The target was ThiS, a thiamine biosynthesis protein from Bacteroidota, with this sequence: MQIKINNQFHQLQDDLPHSLADTLSTLIPDLKSNGIAVALNNQVVPRQDWPATPISNHDEILIITATQGG

The starting design was a helical minibinder of 91 residues: PSPLEKARELVREIEAQIRVIKAARRRGPKNLSRAELDAIGDRVIYLVALVKVLVTNPAARRELEENAPGELRRLMEKRREMMRNWELLMQ

Predicted structure:
């Protein structure tokens, strides 16, 4: 399946369900442990919910850091 | 909740977080643990993300611009104030 992270397309295996937590750890292993927020399809997902949040085909993930504020 | 109700709630939450940051600055950053600093920063970025999601939604943005432009401006001003106070704490 294909997803978007910060406007870049990524490919995931179709044969396994993916959580938001698994997707982030697989595709962005250097992701900071703090100072970030994540939105899935324009809804902010609290960190405690990442392991239980499923990822579907064509989902859009936005990673927001404090250093990129307006 | 409506875009206006969301904006008002965010303003209140941001104002509360500004008070938390200002209290931390008066105490001195060297007197806070790493865990306390991380918790303050995590809530700052969480609130920034909620503002961003609200104002990048085209329908919500249009409703705020047409029906409550003052509240939209207040929200953006408060977000900037929170970010400046956070930056000063982390210097």
């Amino acid at each position: 399946m294909q997803i978007k992270i910060n406007n870049q397309f990524h490919q995931l295996q179709d044969d396994l369900p993916h959580s938001l937590a698994d997707t982030l750890s697989t595709l962005i292993p250097d992701l900071k442990s703090n100072g970030i927020a994540v939105a899935l399809n324009n809804q902010v997902v609290p960190r405690q919910d990442w392991p239980a949040t499923p990822i579907s085909n064509h989902d859009e993930i936005l990673i927001i850091t404090a250093t990129q504020g307006g | 909740p409506s875009p206006l109700e969301k904006a008002r709630e965010l303003v209140r939450e941001i104002e509360a977080q500004i008070r938390v940051i200002k209290a931390a600055r008066r105490r001195g950053p060297k007197n806070l643990s790493r865990a306390e600093l991380d918790a303050i920063g995590d809530r700052v970025i969480y609130l920034v993300a909620l503002v961003k999601v609200l104002v990048t939604n085209p329908a919500a943005r249009r409703e705020l611009e047409e029906n409550a432009p003052g509240e939209l401006r207040r929200l953006m001003e408060k977000r900037r104030e929170m970010m400046r106070n956070w930056e000063l704490l982390m210097q």

Let's begin at the site, a largely hydrophobic patch of strands and adjoining loops, which the binder met with helix 2. The binder's Ile45 lay against target Gly35, Ile36, Ile64, Thr65 and Ala66. Its Tyr46 and Leu50 leaned on target Val44, Ala49 touched target Val44 and Ile64, Lys52 rested on target Ile64, and Val53 met target Asn42. Every structure and outcome you'll meet here was computed, so each verdict came from a prediction rather than an experiment.

## Trial 1: Ala49→Leu

Applied to the starting design, Ala49→Leu was predicted to be binding-neutral. The longer side chain kept alanine's contacts with target Val44 and Ile64 and also reached the strand residues Ala37, Val38 and Ala39. Those extra contacts brought no evident benefit, and alanine stayed.

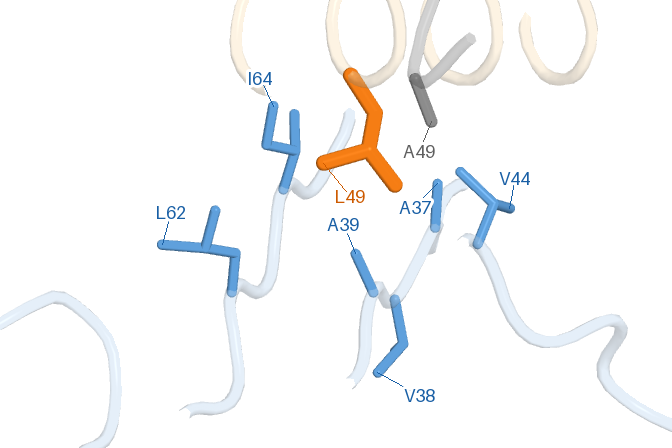
Ala49→Leu is shown with the old side chain gray, the new one orange, and target residues including Ala37, Val44 and Ile64 blue. These views use one predicted model apiece and draw its polar contacts as dashes; only those that persist from model to model count as bonds in the text.

## Trial 2: Lys52→Tyr

With Lys52→Tyr in helix 2, the binder was expected to bind more strongly. Lysine had touched only target Ile64, whereas tyrosine also reached Leu62 and Gln68. An aromatic ring plausibly suited this hydrophobic strand better than a flexible, charged chain. This design became the current lead.

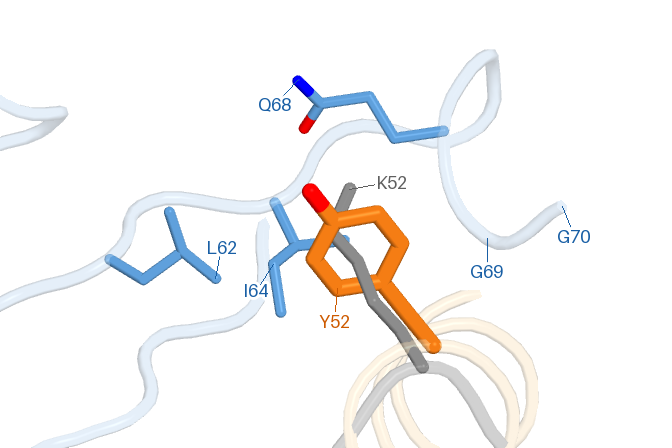
Lys52→Tyr appears beside target Leu62, Ile64 and Gln68.

## Trial 3: Ala49→Leu

After Ala49→Leu, now alongside Tyr52, the binder showed a large gain in predicted affinity over the current lead. Leucine again added target Ala37, Val38 and Ala39, but this time the binder repositioned. Its Asp38 and Asp42 met target Asn34, and Asp42 hydrogen-bonded to the backbone of target Gly35. Meanwhile, Tyr52 left target Ile64, and binder Arg79 lost a hydrogen bond to the backbone of target Gly69.

Only residue 52 distinguished this from the first trial, so leucine's value depended on that neighbor, perhaps because together they seated the helix better. Both mutations were carried forward.

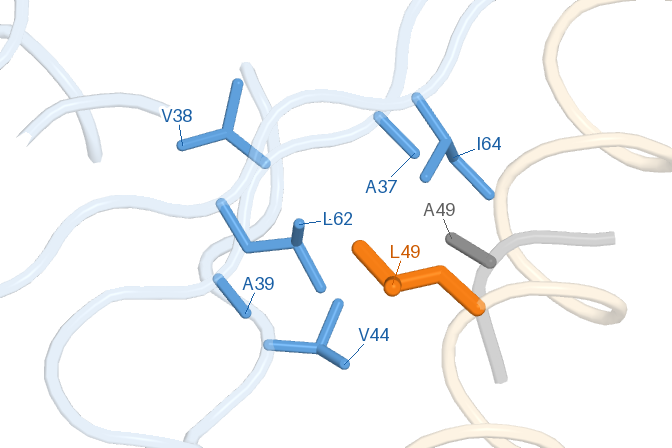
Ala49→Leu is drawn among target Ala37, Val38, Ala39, Val44, Leu62 and Ile64.

## Trial 4: Leu50→Met

Leu50→Met was likely a wash for predicted binding. Methionine lay against target Val44 as leucine had, one flexible hydrophobic chain standing in for another. Along the same helix, Val48 gained target Ile64 while Tyr46 lost target Pro46. Leucine stayed.

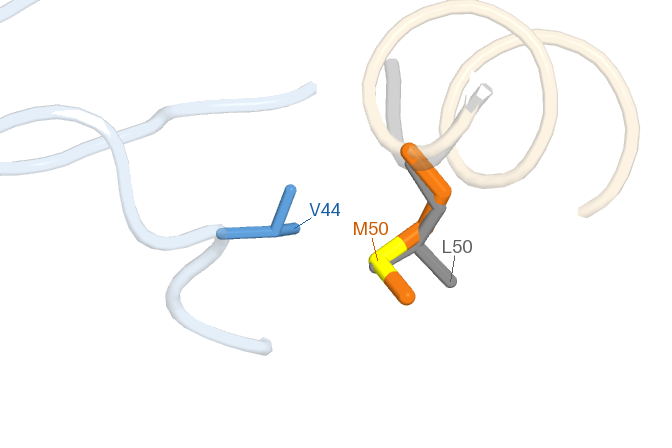
Leu50→Met is shown next to target Val44.

## Trial 5: Leu50→Phe

Applied to the current lead, Leu50→Phe was predicted to disfavor binding. The ring still touched target Val44, and binder Tyr46 even gained contact with target Ala37 and hydrogen bonds to the backbone of target Val45 and Arg47. The contacts didn't explain the loss, and the mutation was dropped.

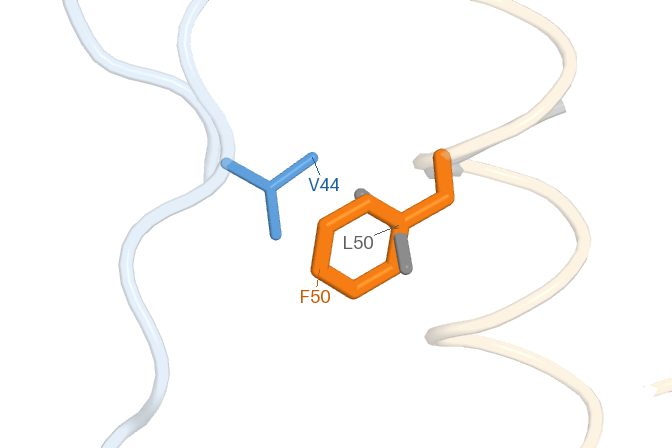
Leu50→Phe appears with target Val44.

## Trial 6: Leu49→Phe

With Leu49→Phe, the binder was expected to bind far less strongly. Leucine had nestled among target Ala37, Val38, Ala39, Val44 and Ile64, but this variant couldn't be placed reliably on the target. Phenylalanine's ring, though hydrophobic, was probably too broad and rigid for that space.

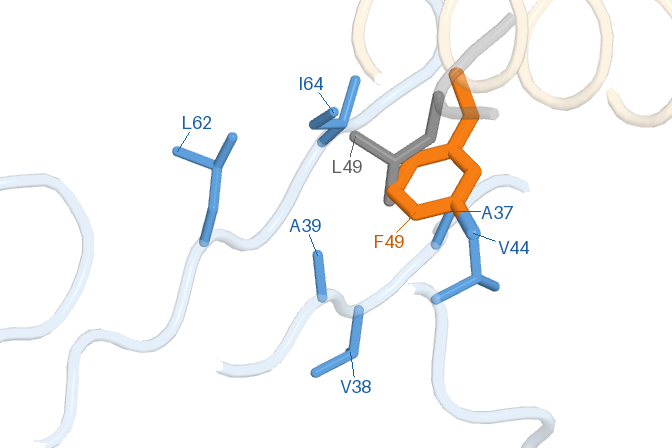
Leu49→Phe is drawn with target Ala37, Ala39, Val44 and Ile64.

## Trial 7: Leu49→Gly

After Leu49→Gly, the binder lost predicted affinity relative to the current lead. Lacking a side chain, glycine only grazed target Ala37, Val44 and Ile64. The binder moved, bringing Val48 onto target Ala66 and Tyr52 back onto target Ile64, while Asp38 and Asp42 lost their loop contacts. That suggested leucine had helped hold the helix in position.

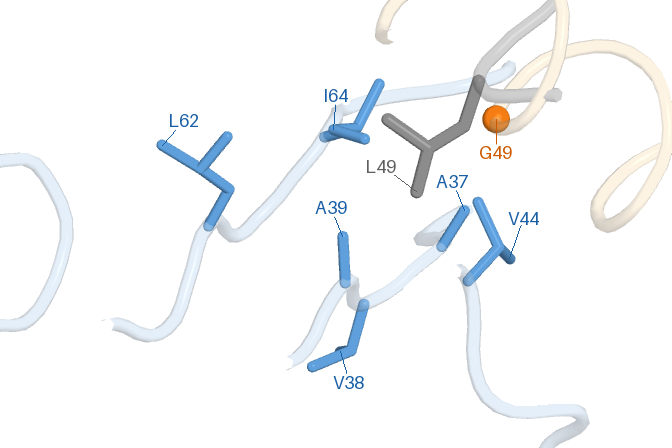
Leu49→Gly is shown facing target Ala37, Val44 and Ile64.

## Trial 8: Met90→His

Met90→His, in helix 4, was likely a setback for computed binding. Neither residue made lasting contact with the target. Binder Val48 gained target Ile64 and Tyr46 lost target Pro46, but the same exchange had been neutral in trial 4, so the cause remained unclear. Methionine stayed.

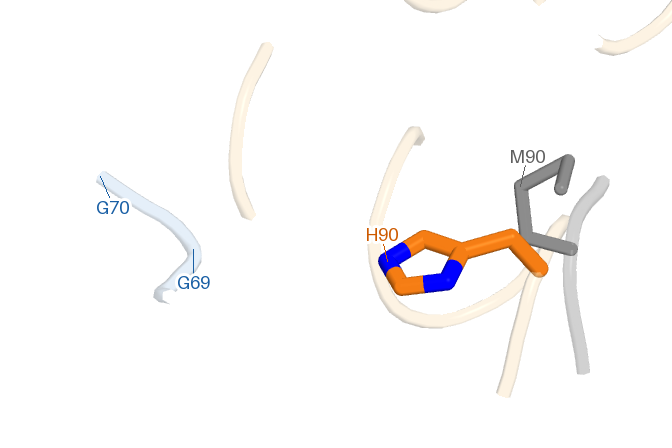
Met90→His appears with target Gly69 and Gly70.

## Trial 9: Met90→Tyr

Applied to the current lead, Met90→Tyr was modelled as binding-neutral. Tyrosine, like methionine, found no stable partner. Over in helix 2, Val48 and Leu49 picked up target Ile64 and Leu62 respectively, while Val53 lost target Val44. The mutation wasn't kept.

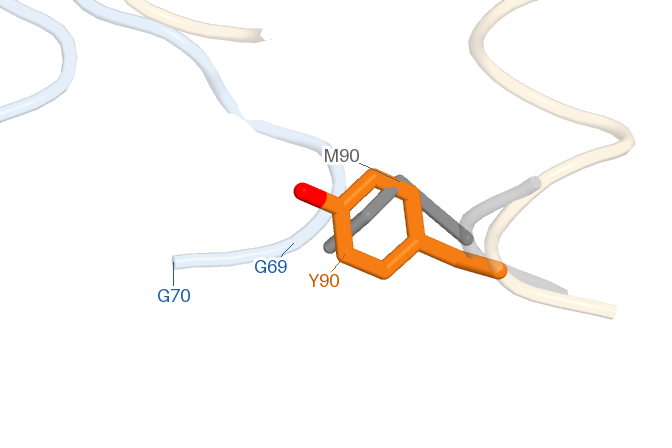
Met90→Tyr is drawn with target Gly69 and Gly70.

## Trial 10: Leu49→Asp

With Leu49→Asp, the binder was predicted to bind far more weakly, and no trustworthy arrangement of the complex emerged. In leucine's place, aspartate would have buried a charge among the target's alanine, valine and isoleucine side chains, presumably with nothing to repay the cost of shedding water.

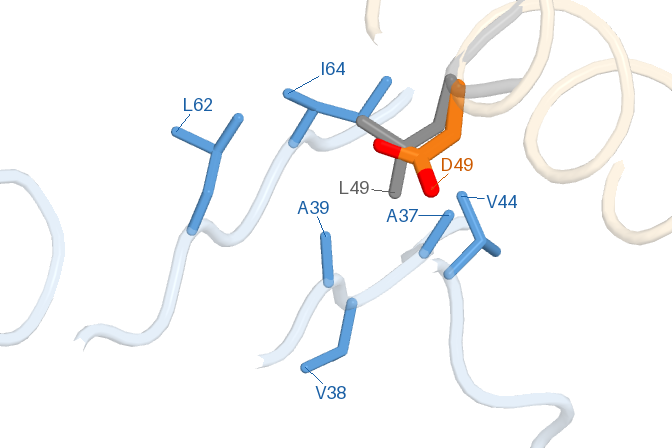
Leu49→Asp is laid onto the earlier design's pose, beside target Ala37, Val44 and Ile64.

## Trial 11: Val44→His

After Val44→His, at the binder's own position 44 in helix 2, predicted affinity rose above that of the current lead. Valine had made no consistent target contact, and histidine just brushed target Ala66. Binder Val48 also gained target Ile64, though that had happened before without benefit. The contacts offered little explanation, but this design became the current lead.

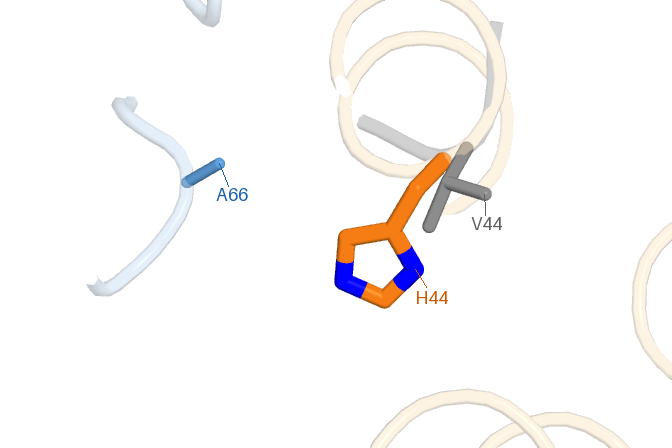
The binder's Val44→His is shown near target Ala66.

## Trial 12: Val53→Ser

Val53→Ser was likely a major setback for predicted binding. From helix 2, valine had pressed against target Asn42 and Val44, whereas serine was left with a backbone hydrogen bond to Asn42. That bond apparently couldn't replace nonpolar packing against the loop, and valine stayed.

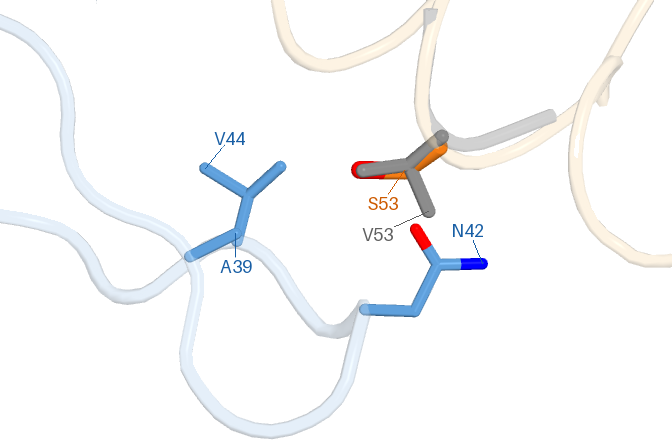
Val53→Ser appears beside target Ala39, Asn42 and Val44.

## Trial 13: Leu49→Tyr

Applied to the current lead, Leu49→Tyr was computed to disfavor binding severely. Leucine's fit between target Val44 and Ile64 gave way to an uncertain placement of the binder. As with phenylalanine, the ring probably didn't fit, and tyrosine also brought a hydroxyl to a nonpolar surface.

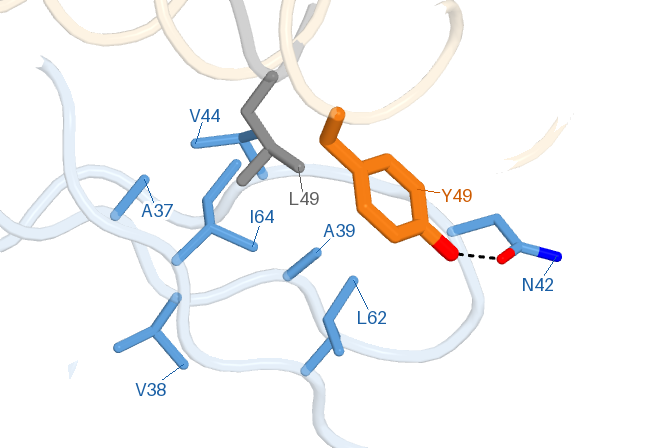
Leu49→Tyr is drawn among target Ala39, Asn42, Val44 and Ile64.

## Trial 14: Leu49→Met

With Leu49→Met, the binder was expected to bind less strongly. Methionine kept all of leucine's partners and added target Leu62, so touching more of the target wasn't enough. Its unbranched, more mobile chain may have filled the space less snugly. Leucine was retained.

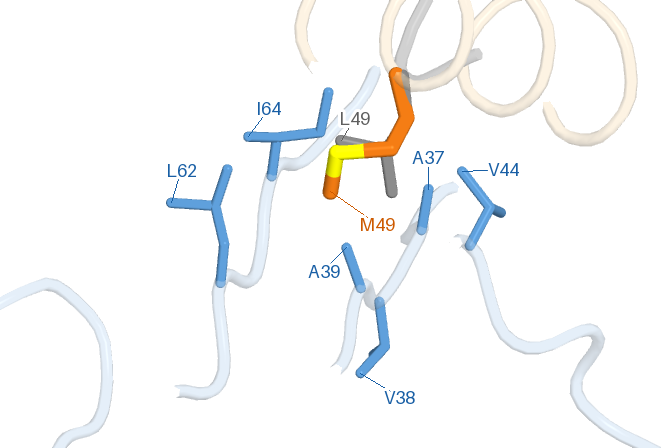
Leu49→Met is shown with target Ala37, Val44, Leu62 and Ile64.

## Trial 15: Met90→Pro

After Met90→Pro, predicted affinity was on a par with the current lead. Position 90 still had no regular partner, although binder Glu87 formed a backbone-to-backbone hydrogen bond with target Gly70, and binder Gln91 touched and hydrogen-bonded to target Gln68. Such contacts between chain ends may have been too loose to matter. Proline wasn't kept.

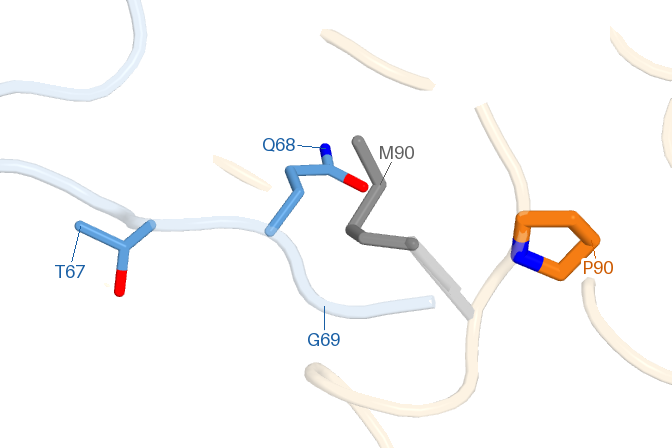
Met90→Pro appears with target Thr67, Gln68 and Gly69.

## Trial 16: Leu49→Pro

Leu49→Pro was likely a severe setback for modelled binding, leaving the binder without a dependable position. Proline lacked leucine's reach toward target Ala37, Val38 and Ala39. With no backbone amide hydrogen, it may also have distorted helix 2 in the middle of the interface.

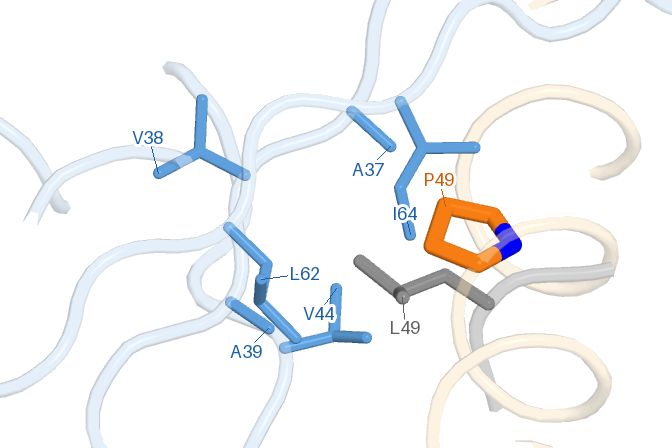
Leu49→Pro is drawn opposite target Ala37, Val38, Ala39 and Ile64.

## Trial 17: Val53→Tyr

Applied to the current lead, Val53→Tyr was predicted to disfavor binding heavily. Compact valine had sat against target Asn42 and Val44, but tyrosine yielded no convincing complex. Its much larger side chain probably crowded that loop.

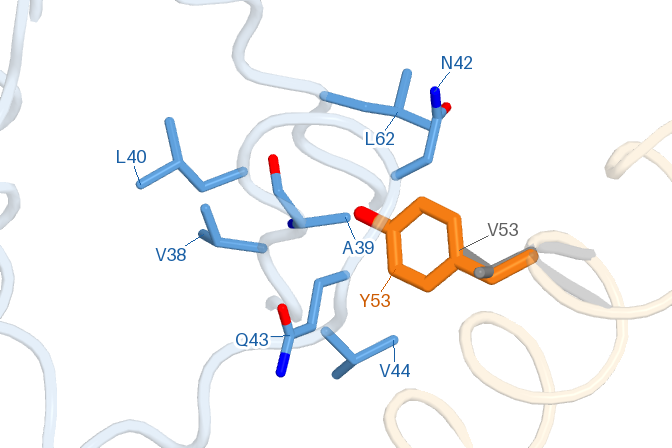
Val53→Tyr is laid onto the earlier design's pose, near target Ala39, Asn42, Gln43 and Val44.

## Trial 18: Pro1→Met

With Pro1→Met, the binder was expected to bind about as strongly as before. This residue sat in the loop at the binder's N-terminus and didn't engage the target in either form, which fitted the neutral result. Proline stayed.

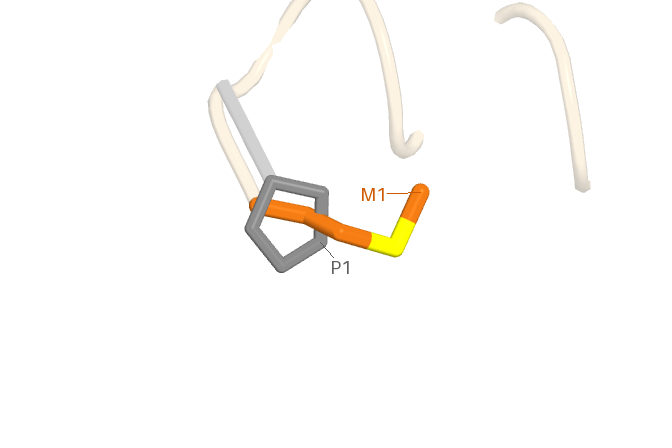
Pro1→Met is shown with no target residue close enough to draw.

## Trial 19: Val53→Ile

After Val53→Ile, the binder showed a large loss in predicted affinity relative to the current lead. Isoleucine kept valine's branching and added just one carbon, yet the binder could no longer be positioned with confidence. The space beside target Asn42 and Val44 seemed to have very little slack, and valine remained.

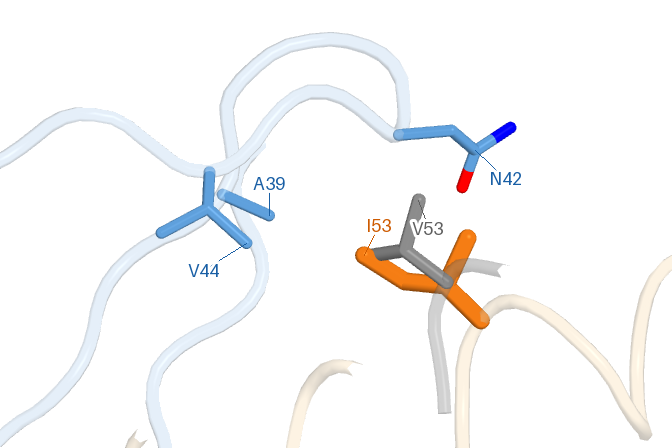
Val53→Ile appears beside target Ala39, Asn42 and Val44.

## What this target wanted

The best design came from trial 11 and combined Val44→His, Ala49→Leu and Lys52→Tyr. It had a confidently modelled interface and was predicted to bind far better than the start.

Here is its sequence: PSPLEKARELVREIEAQIRVIKAARRRGPKNLSRAELDAIGDRHIYLVLLVYVLVTNPAARRELEENAPGELRRLMEKRREMMRNWELLMQ

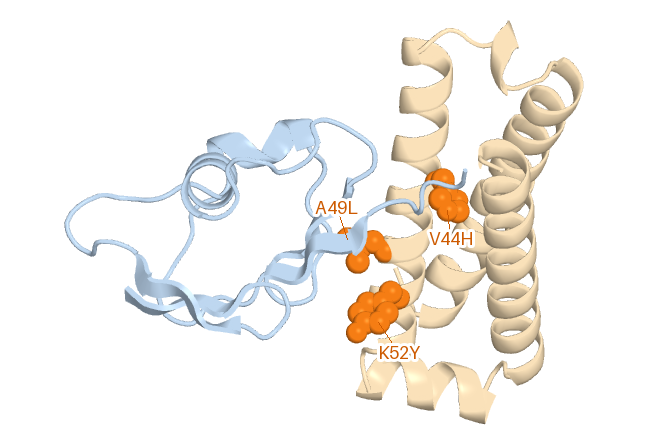
The final complex is shown with the target pale blue, the binder pale orange, and the side chains changed from the start as orange spheres.

So what should you take away? The predictions favored a helix with closely fitted hydrophobic side chains across the target's strands. Binder position 49 called for leucine, reaching target Ala37, Val38, Ala39, Val44 and Ile64, and its benefit appeared only with tyrosine at 52, beside target Leu62. Position 53 called for valine against target Asn42 and Val44. Leucine or methionine served at 50, and histidine was preferred to valine at binder position 44, for unclear reasons.

Around that core, binder Asp38 and Asp42 met the target loop at Asn34, while Ile45, Tyr46, Val48 and Trp86 of the binder supplied further packing. None of these was mutated, so their preferences went untested.

The predictions argued most strongly against aromatic rings, aspartate or proline at 49, and against serine, tyrosine or even isoleucine at 53. Glycine or methionine at 49, phenylalanine at 50 and histidine at 90 brought smaller losses, and no mutation near the binder's ends helped. Overall, they favored a close match of size and shape at the center over simply touching more of the target.